User: The target is a type II toxin-antitoxin system HicB family antitoxin from Chitinophagaceae, possibly just one domain.

Target sequence: MTTEKFQLTGIFVQDPDSKGFTAFFAQLPNIIAEGDTEEDATINLIHTVQAVFEHQKDVQVKSFTPDKNIITKPFNLSFA

Starting nanobody, numbered sequentially: EVQLVESGGGLVQAGGSLRLSCVASGIIKDMKFMAWYRQPPGNERDWVATIYKGEEIYADSVKGRFTVSRDNAKNTLYLQMNSLEPEDTATYYCWDHGNMIWGQGTLVTVSS

Folding the sequences together gives this model.
Amino acid sequence: MTTEKFQLTGIFVQDPDSKGFTAFFAQLPNIIAEGDTEEDATINLIHTVQAVFEHQKDVQVKSFTPDKNIITKPFNLSFA
Amino acid sequence: EVQLVESGGGLVQAGGSLRLSCVASGIIKDMKFMAWYRQPPGNERDWVATIYKGEEIYADSVKGRFTVSRDNAKNTLYLQMNSLEPEDTATYYCWDHGNMIWGQGTLVTVSS
Repeated sequence: MTTEKFQLTGIFVQDPDSKGFTAFFAQLPNIIAEGDTEEDATINLIHTVQAVFEHQKDVQVKSFTPDKNIITKPFNLSFA
Repeated sequence: EVQLVESGGGLVQAGGSLRLSCVASGIIKDMKFMAWYRQPPGNERDWVATIYKGEEIYADSVKGRFTVSRDNAKNTLYLQMNSLEPEDTATYYCWDHGNMIWGQGTLVTVSS
């Protein structure tokens, strides 16, 4: 089974006052990062995306009790 | 709570022009970081243009034909679309990065 690659489009906007950059992926507009240069903003954006995925992977269901009709199931999704 | 409502879509002949509006309402926070996206029928949503503190950035496919602008007095984001082509047919969505909300969309159909 072959892992499908997908391409993200980075969008960089320079702050007219500070001259720093704000960056986001067009496909993930909820995640933004900043840097003094395009390169720094790129590094920070990648790190932020990684941190978001690391956090989501480690999220725990701590507020639920077993006496409710609450079902949790692990899912692993792959696309060929 | 902020709401975004797009308008100005419709049917237009190739080569024509349309101006889309996105009106923000509710409790308005600083909305200096906004964008237009579009979703062609049966396809994924594509980035079109971004405005950030007055700086404008465009996707290559629309550069020179589309202009994004903002009227702060009316809390309205505009997209002026000129020289429209059938490939511009899509539902156009307004996006606000600050409040992380989408509008409902307005349909643009460009016929040959």

Nothing here is measured in a lab: structures and outcomes alike are computed predictions.

Are T50N and Y52L, in the binder's CDR2, likely to make it stickier?

Advisor: The starting design has no reliable pose, so neither old residue has known contacts. The variant is likely less sticky. It also lacks a pose, leaving the drop unexplained, and the start remains the reference.

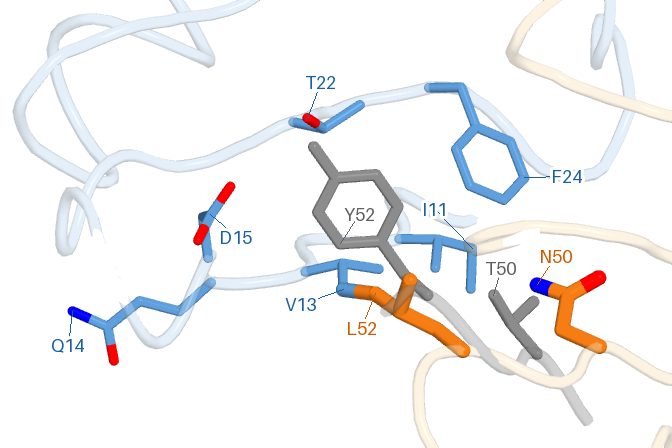
T50N and Y52L near target Val13, Asp15 and Phe24, with old side chains gray, new ones orange and target residues blue. The close-ups each come from a single predicted structure, whose polar contacts are dashed; a bond that most other predictions lack is treated as absent in the text.

User: Which way do E55N in CDR2 and H97F in CDR3 shift affinity?

Advisor: Again, there are no old contacts to go on. Predicted affinity rises, making this the reference. A pose emerges: binder Asn55 hydrogen-bonds to the backbone of target Gln14, and Phe97 rests against target Phe24, Pro29 and Ile32. That greasy patch plausibly suits a nonpolar ring, though either swap could be responsible.

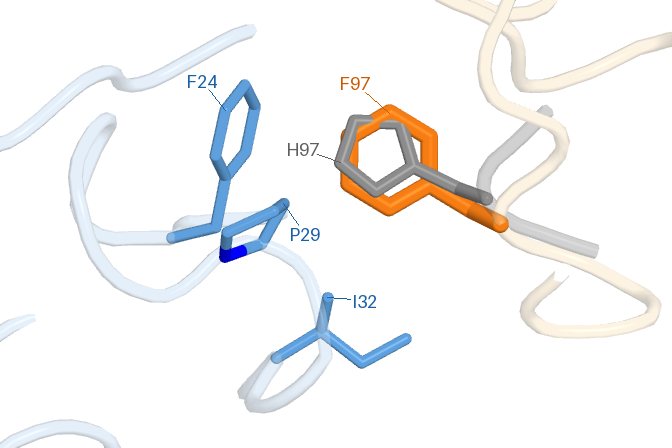
H97F beside target Phe24, Pro29 and Ile32.

User: Are Y52P and I57R likely to hurt the interaction?

Advisor: Binder Tyr52 lies against target Val13, Gln14, Asp15 and Thr22, hydrogen-bonding to the last two, while Ile57 touches target Ile11. Yes, they likely hurt it, and no reliable pose remains. Proline may distort the loop, and charged arginine may suit Ile11 poorly.

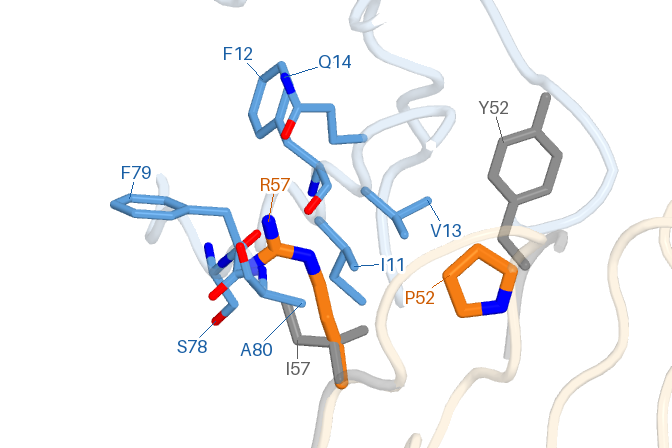
Y52P and I57R near target Ile11, Val13 and Gln14.

User: Do Y52L and E56I bring stronger binding than the reference?

Advisor: Binder Tyr52 has those same contacts, and Glu56 has no steady partner. No, predicted binding weakens sharply, with no dependable pose. Leucine cannot make tyrosine's hydrogen bonds, but the effect of Ile56 cannot be separated out.

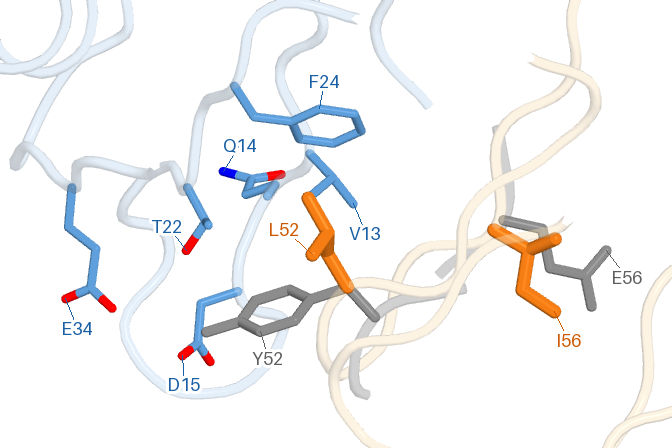
Y52L and E56I near target Val13, Asp15 and Glu34.

User: Are F33P and Y52S likely to strengthen binding?

Advisor: Besides Tyr52, this replaces binder Phe33 in CDR1, which touches target Thr22, Phe24 and Ile32. No, they probably weaken it greatly. The pose dissolves, perhaps because two large rings give way to residues too small to cover that surface.

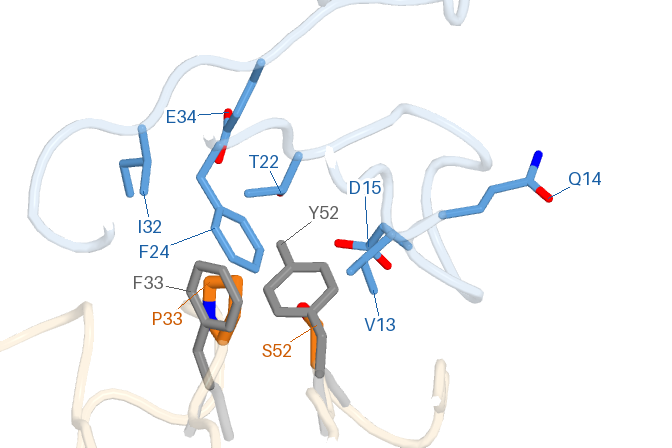
F33P and Y52S near target Val13, Thr22 and Phe24.

User: Would E56G and F97N make the binder better?

Advisor: Binder Glu56 holds no steady contact, whereas Phe97 covers target Phe24, Pro29 and Ile32. Probably not; it looks far worse and has no trustworthy pose. Small, polar asparagine seems a poor match for that patch, and glycine may loosen CDR2.

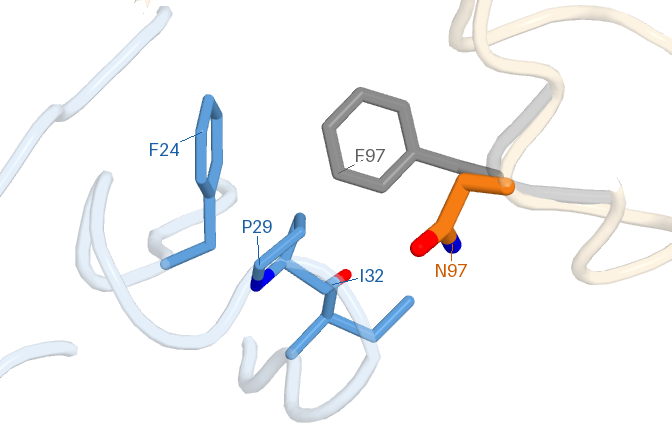
F97N beside target Phe24, Pro29 and Ile32.

User: Are F33L and Y52L likely to make it stickier?

Advisor: The binder's two rings together reach target Val13, Gln14, Asp15, Thr22, Phe24 and Ile32. Yes, likely stickier, and this becomes the reference. Binder Leu33 only grazes target Val13 and Thr22, Leu52 sits against Val13 and Asp15, and binder Lys53 gains a salt bridge to target Asp17. The slimmer pair may let CDR2 settle differently. Y52L appeared in two losing variants, so its value may depend on the accompanying swap.

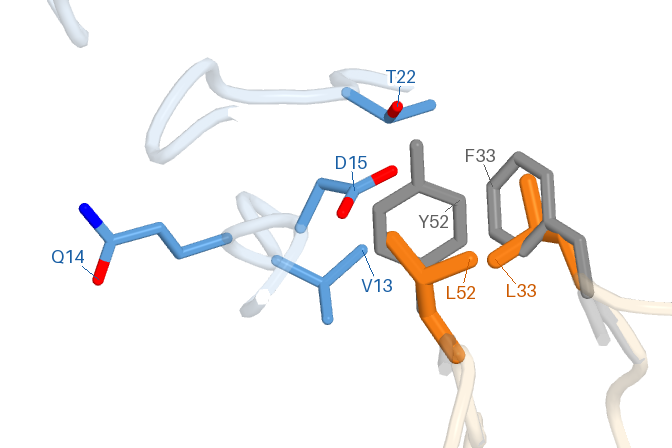
F33L and Y52L near target Val13, Asp15 and Thr22.

User: Which way do T50I and N55Y shift affinity?

Advisor: Binder Thr50 touches target Phe24, while Asn55 bonds to the Gln14 backbone and leans on Pro16. Affinity likely drops steeply. No reliable pose survives, suggesting that one or both sites cannot take the extra bulk.

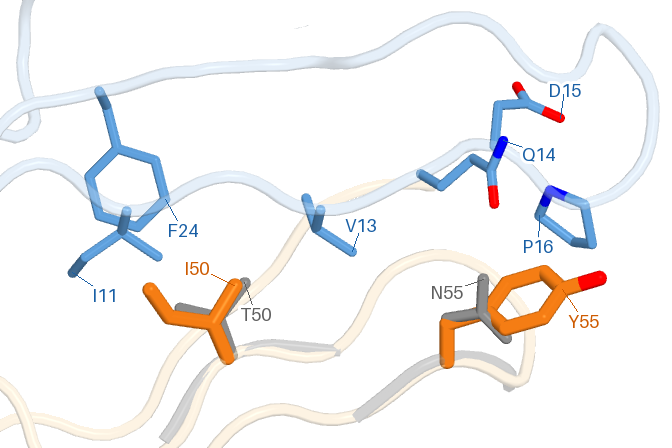
T50I and N55Y near target Gln14, Pro16 and Phe24.

User: Are L52F and I101L likely to hurt?

Advisor: Binder Leu52 meets target Val13 and Asp15; Ile101 in CDR3 has no steady partner. Yes, they likely hurt. Binder Phe52 additionally reaches target Gln14 and Thr22, and Leu101 stays unengaged, so the contacts don't explain the loss.

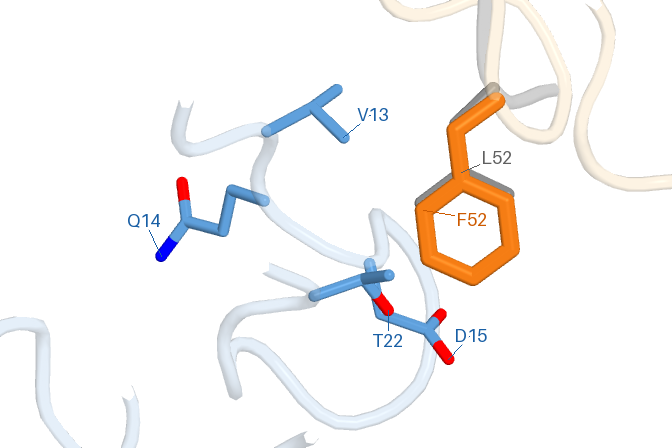
L52F beside target Val13, Gln14, Asp15 and Thr22.

User: Do L52S and I57V give stronger binding?

Advisor: Binder Leu52 covers target Val13 and Asp15, and Ile57 covers Ile11. No, predicted binding is much weaker. Binder Ser52 just brushes target Val13, and Val57 skims Ile11, Phe12 and Val13. Binder Lys53 loses target Asp15, Pro16 and its Asp17 salt bridge. The shorter side chains probably leave CDR2 poorly seated.

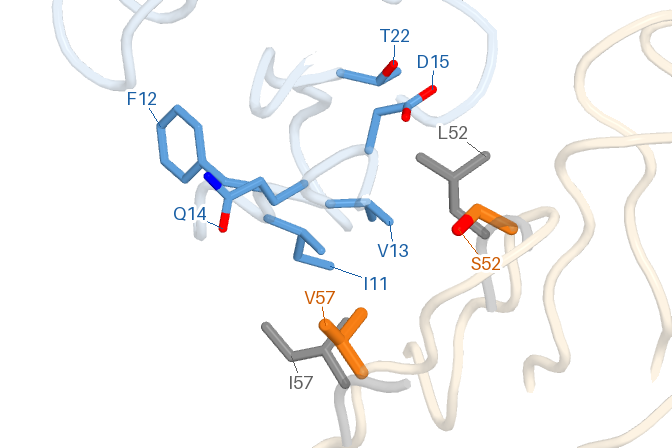
L52S and I57V near target Ile11, Val13 and Asp15.

User: Are T50I and L52Y likely to strengthen binding?

Advisor: Binder Thr50 rests on target Phe24, and Leu52 on Val13 and Asp15. No, they probably weaken it considerably. Binder Ile50 adds target Ile11, and Tyr52 hydrogen-bonds to Asp15, but the pose shifts. Binder Lys53 loses its packing against target Asp15, and Asn55 its bond to Gln14. Added bulk may displace the loop.

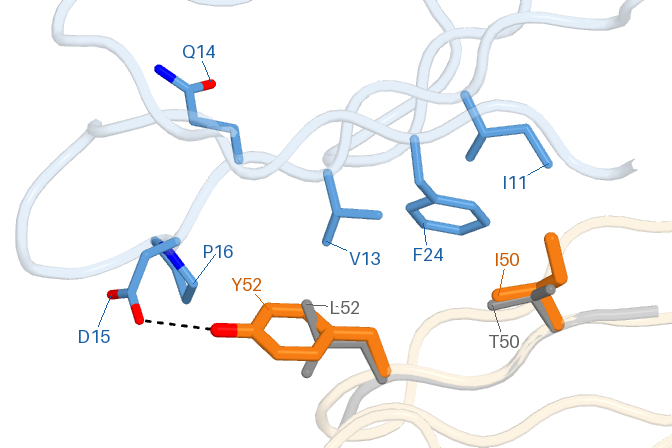
T50I and L52Y near target Ile11, Asp15 and Phe24.

User: Would F97V and M100T, both in CDR3, improve the binder?

Advisor: Binder Phe97 spans target Phe24, Pro29 and Ile32, and Met100 touches Asn30. Probably not; it looks worse. Binder Val97 no longer reaches target Pro29, and Thr100 loses Asn30. Binder Leu33 gains target Phe24 and Gly98 makes a backbone hydrogen bond with Pro29, but these apparently don't offset the shorter reach.

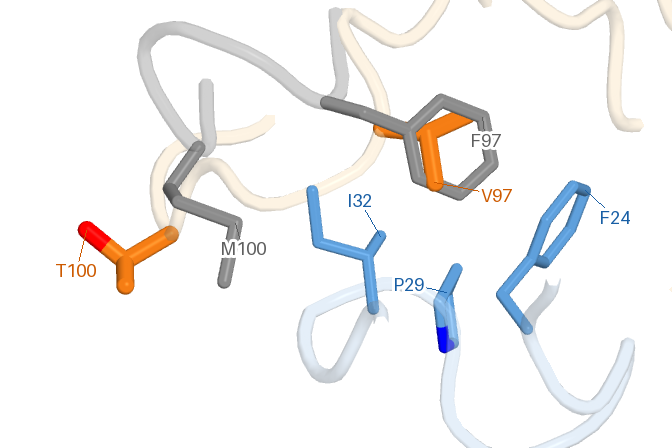
F97V and M100T, shown with target Phe24, Pro29 and Ile32.

User: Are N55T and F97H likely to make it stickier?

Advisor: Binder Asn55 engages target Gln14 and Pro16, and Phe97 fills the greasy patch. No, likely less sticky. Binder Thr55 keeps the backbone bond but trades target Pro16 for Val13. His97 retains the ring's contacts and adds a hydrogen bond to the target's Pro29 backbone. Burying a more polar ring may cost more than that bond repays, though Thr55 could share the blame.

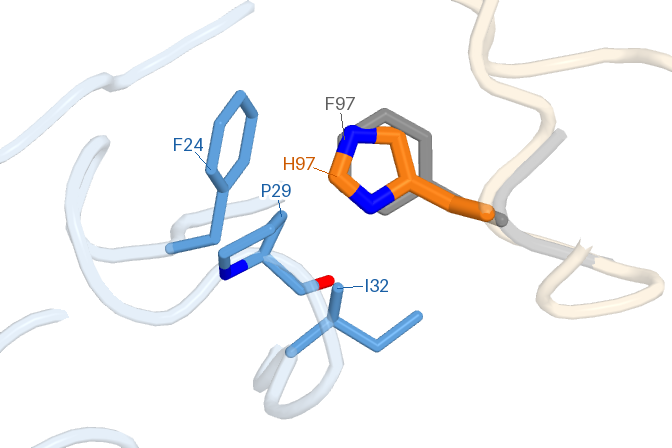
F97H beside target Phe24, Pro29 and Ile32.

User: Which way do L52K and N55T move affinity?

Advisor: Binder Leu52 and Asn55 together hold the target from Val13 to Pro16. Affinity likely falls a long way, and the pose becomes unreliable. Despite target Asp15 nearby, lysine's charge may sit badly against Val13.

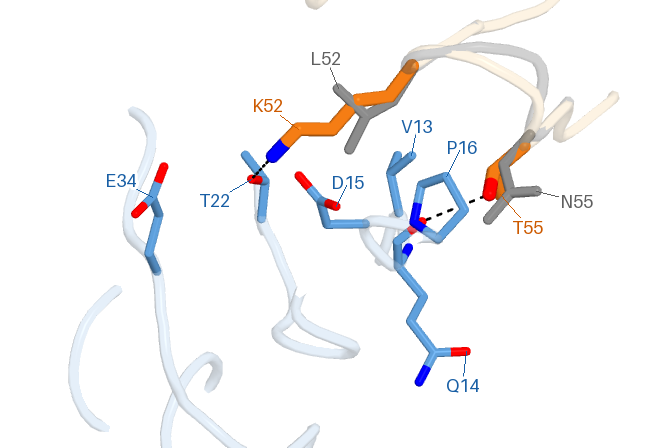
L52K and N55T near target Val13, Asp15 and Pro16.

User: Are L52I and I101L likely to hurt?

Advisor: Binder Leu52 touches target Val13 and Asp15, and Ile101 nothing steadily. Yes, they likely hurt badly. Binder Ile52 keeps both partners, Leu101 has none, and Leu33 and Lys53 gain packing on target Thr22 and Asp17, respectively. Contacts don't explain this. Since I101L also accompanied the milder loss with L52F, isoleucine's branching near the backbone may fit poorly at 52.

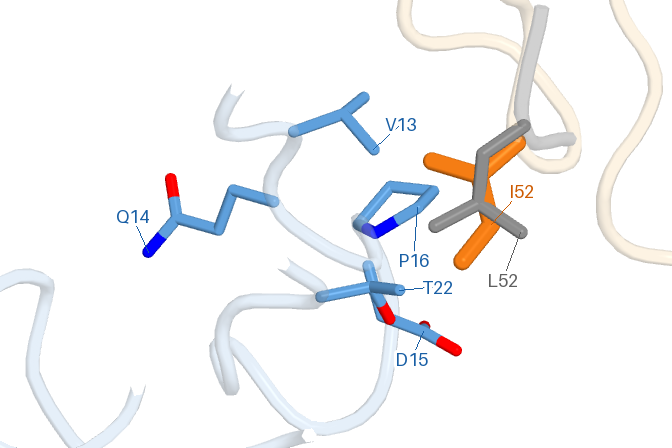
L52I beside target Val13 and Asp15.

User: Do E56T and M100L bring stronger binding?

Advisor: Binder Glu56 has no steady contact, and Met100 touches target Asn30. Yes, stronger binding is predicted, and both swaps are kept. Binder Thr56 remains unengaged, Leu100 keeps target Asn30, and Leu33 gains target Ile32. Removing a negative charge near an acidic stretch of the target may help, as may leucine's lower flexibility, but neither swap is isolated.

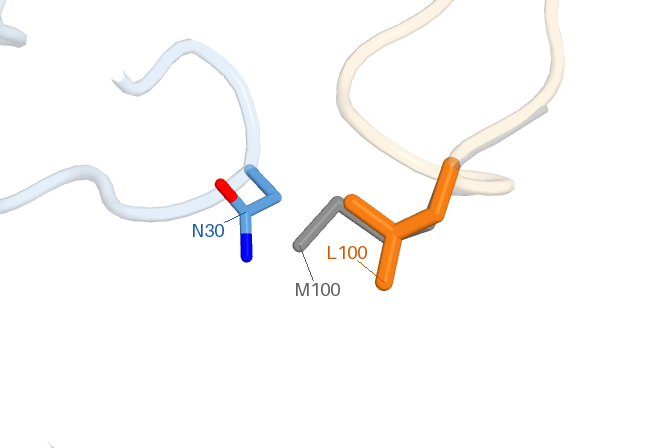
M100L beside target Asn30.

User: Which design is best overall, and what does this target want?

Advisor: That one, carrying F33L, Y52L, E55N, E56T, H97F and M100L. It is predicted to be far better than the start, with moderate confidence in its interface.

Final sequence: EVQLVESGGGLVQAGGSLRLSCVASGIIKDMKLMAWYRQPPGNERDWVATILKGNTIYADSVKGRFTVSRDNAKNTLYLQMNSLEPEDTATYYCWDFGNLIWGQGTLVTVSS

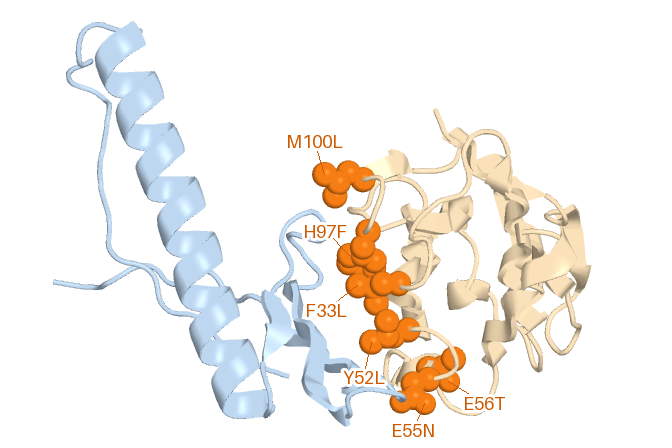
The final complex, with the target pale blue, the binder pale orange and changed side chains as orange spheres.

The predictions favor nonpolar cover for target Phe24, Pro29 and Ile32, supplied by phenylalanine at binder 97 with Leu33 and Thr50 alongside. Leucine at binder 100 meets target Asn30. The binder's untested Tyr37, Trp47, Trp95 and Trp102 extend this cover, with Tyr37 and Trp95 hydrogen-bonding to the backbones of target Ala26 and Pro29.

Along target Val13 to Asp17, they favor leucine at binder 52 when paired with Leu33, asparagine at 55 for the Gln14 backbone, and lysine at 53 for salt bridges to Asp15 and Asp17.

Because swaps came in pairs, the cautions are tentative. The predictions argue against smaller or polar residues at binder 97, isoleucine at 50, a bulky ring at 55, proline at 33 or 52, and replacing Leu52 once Leu33 is present. Extra contacts alone do not ensure better predicted binding.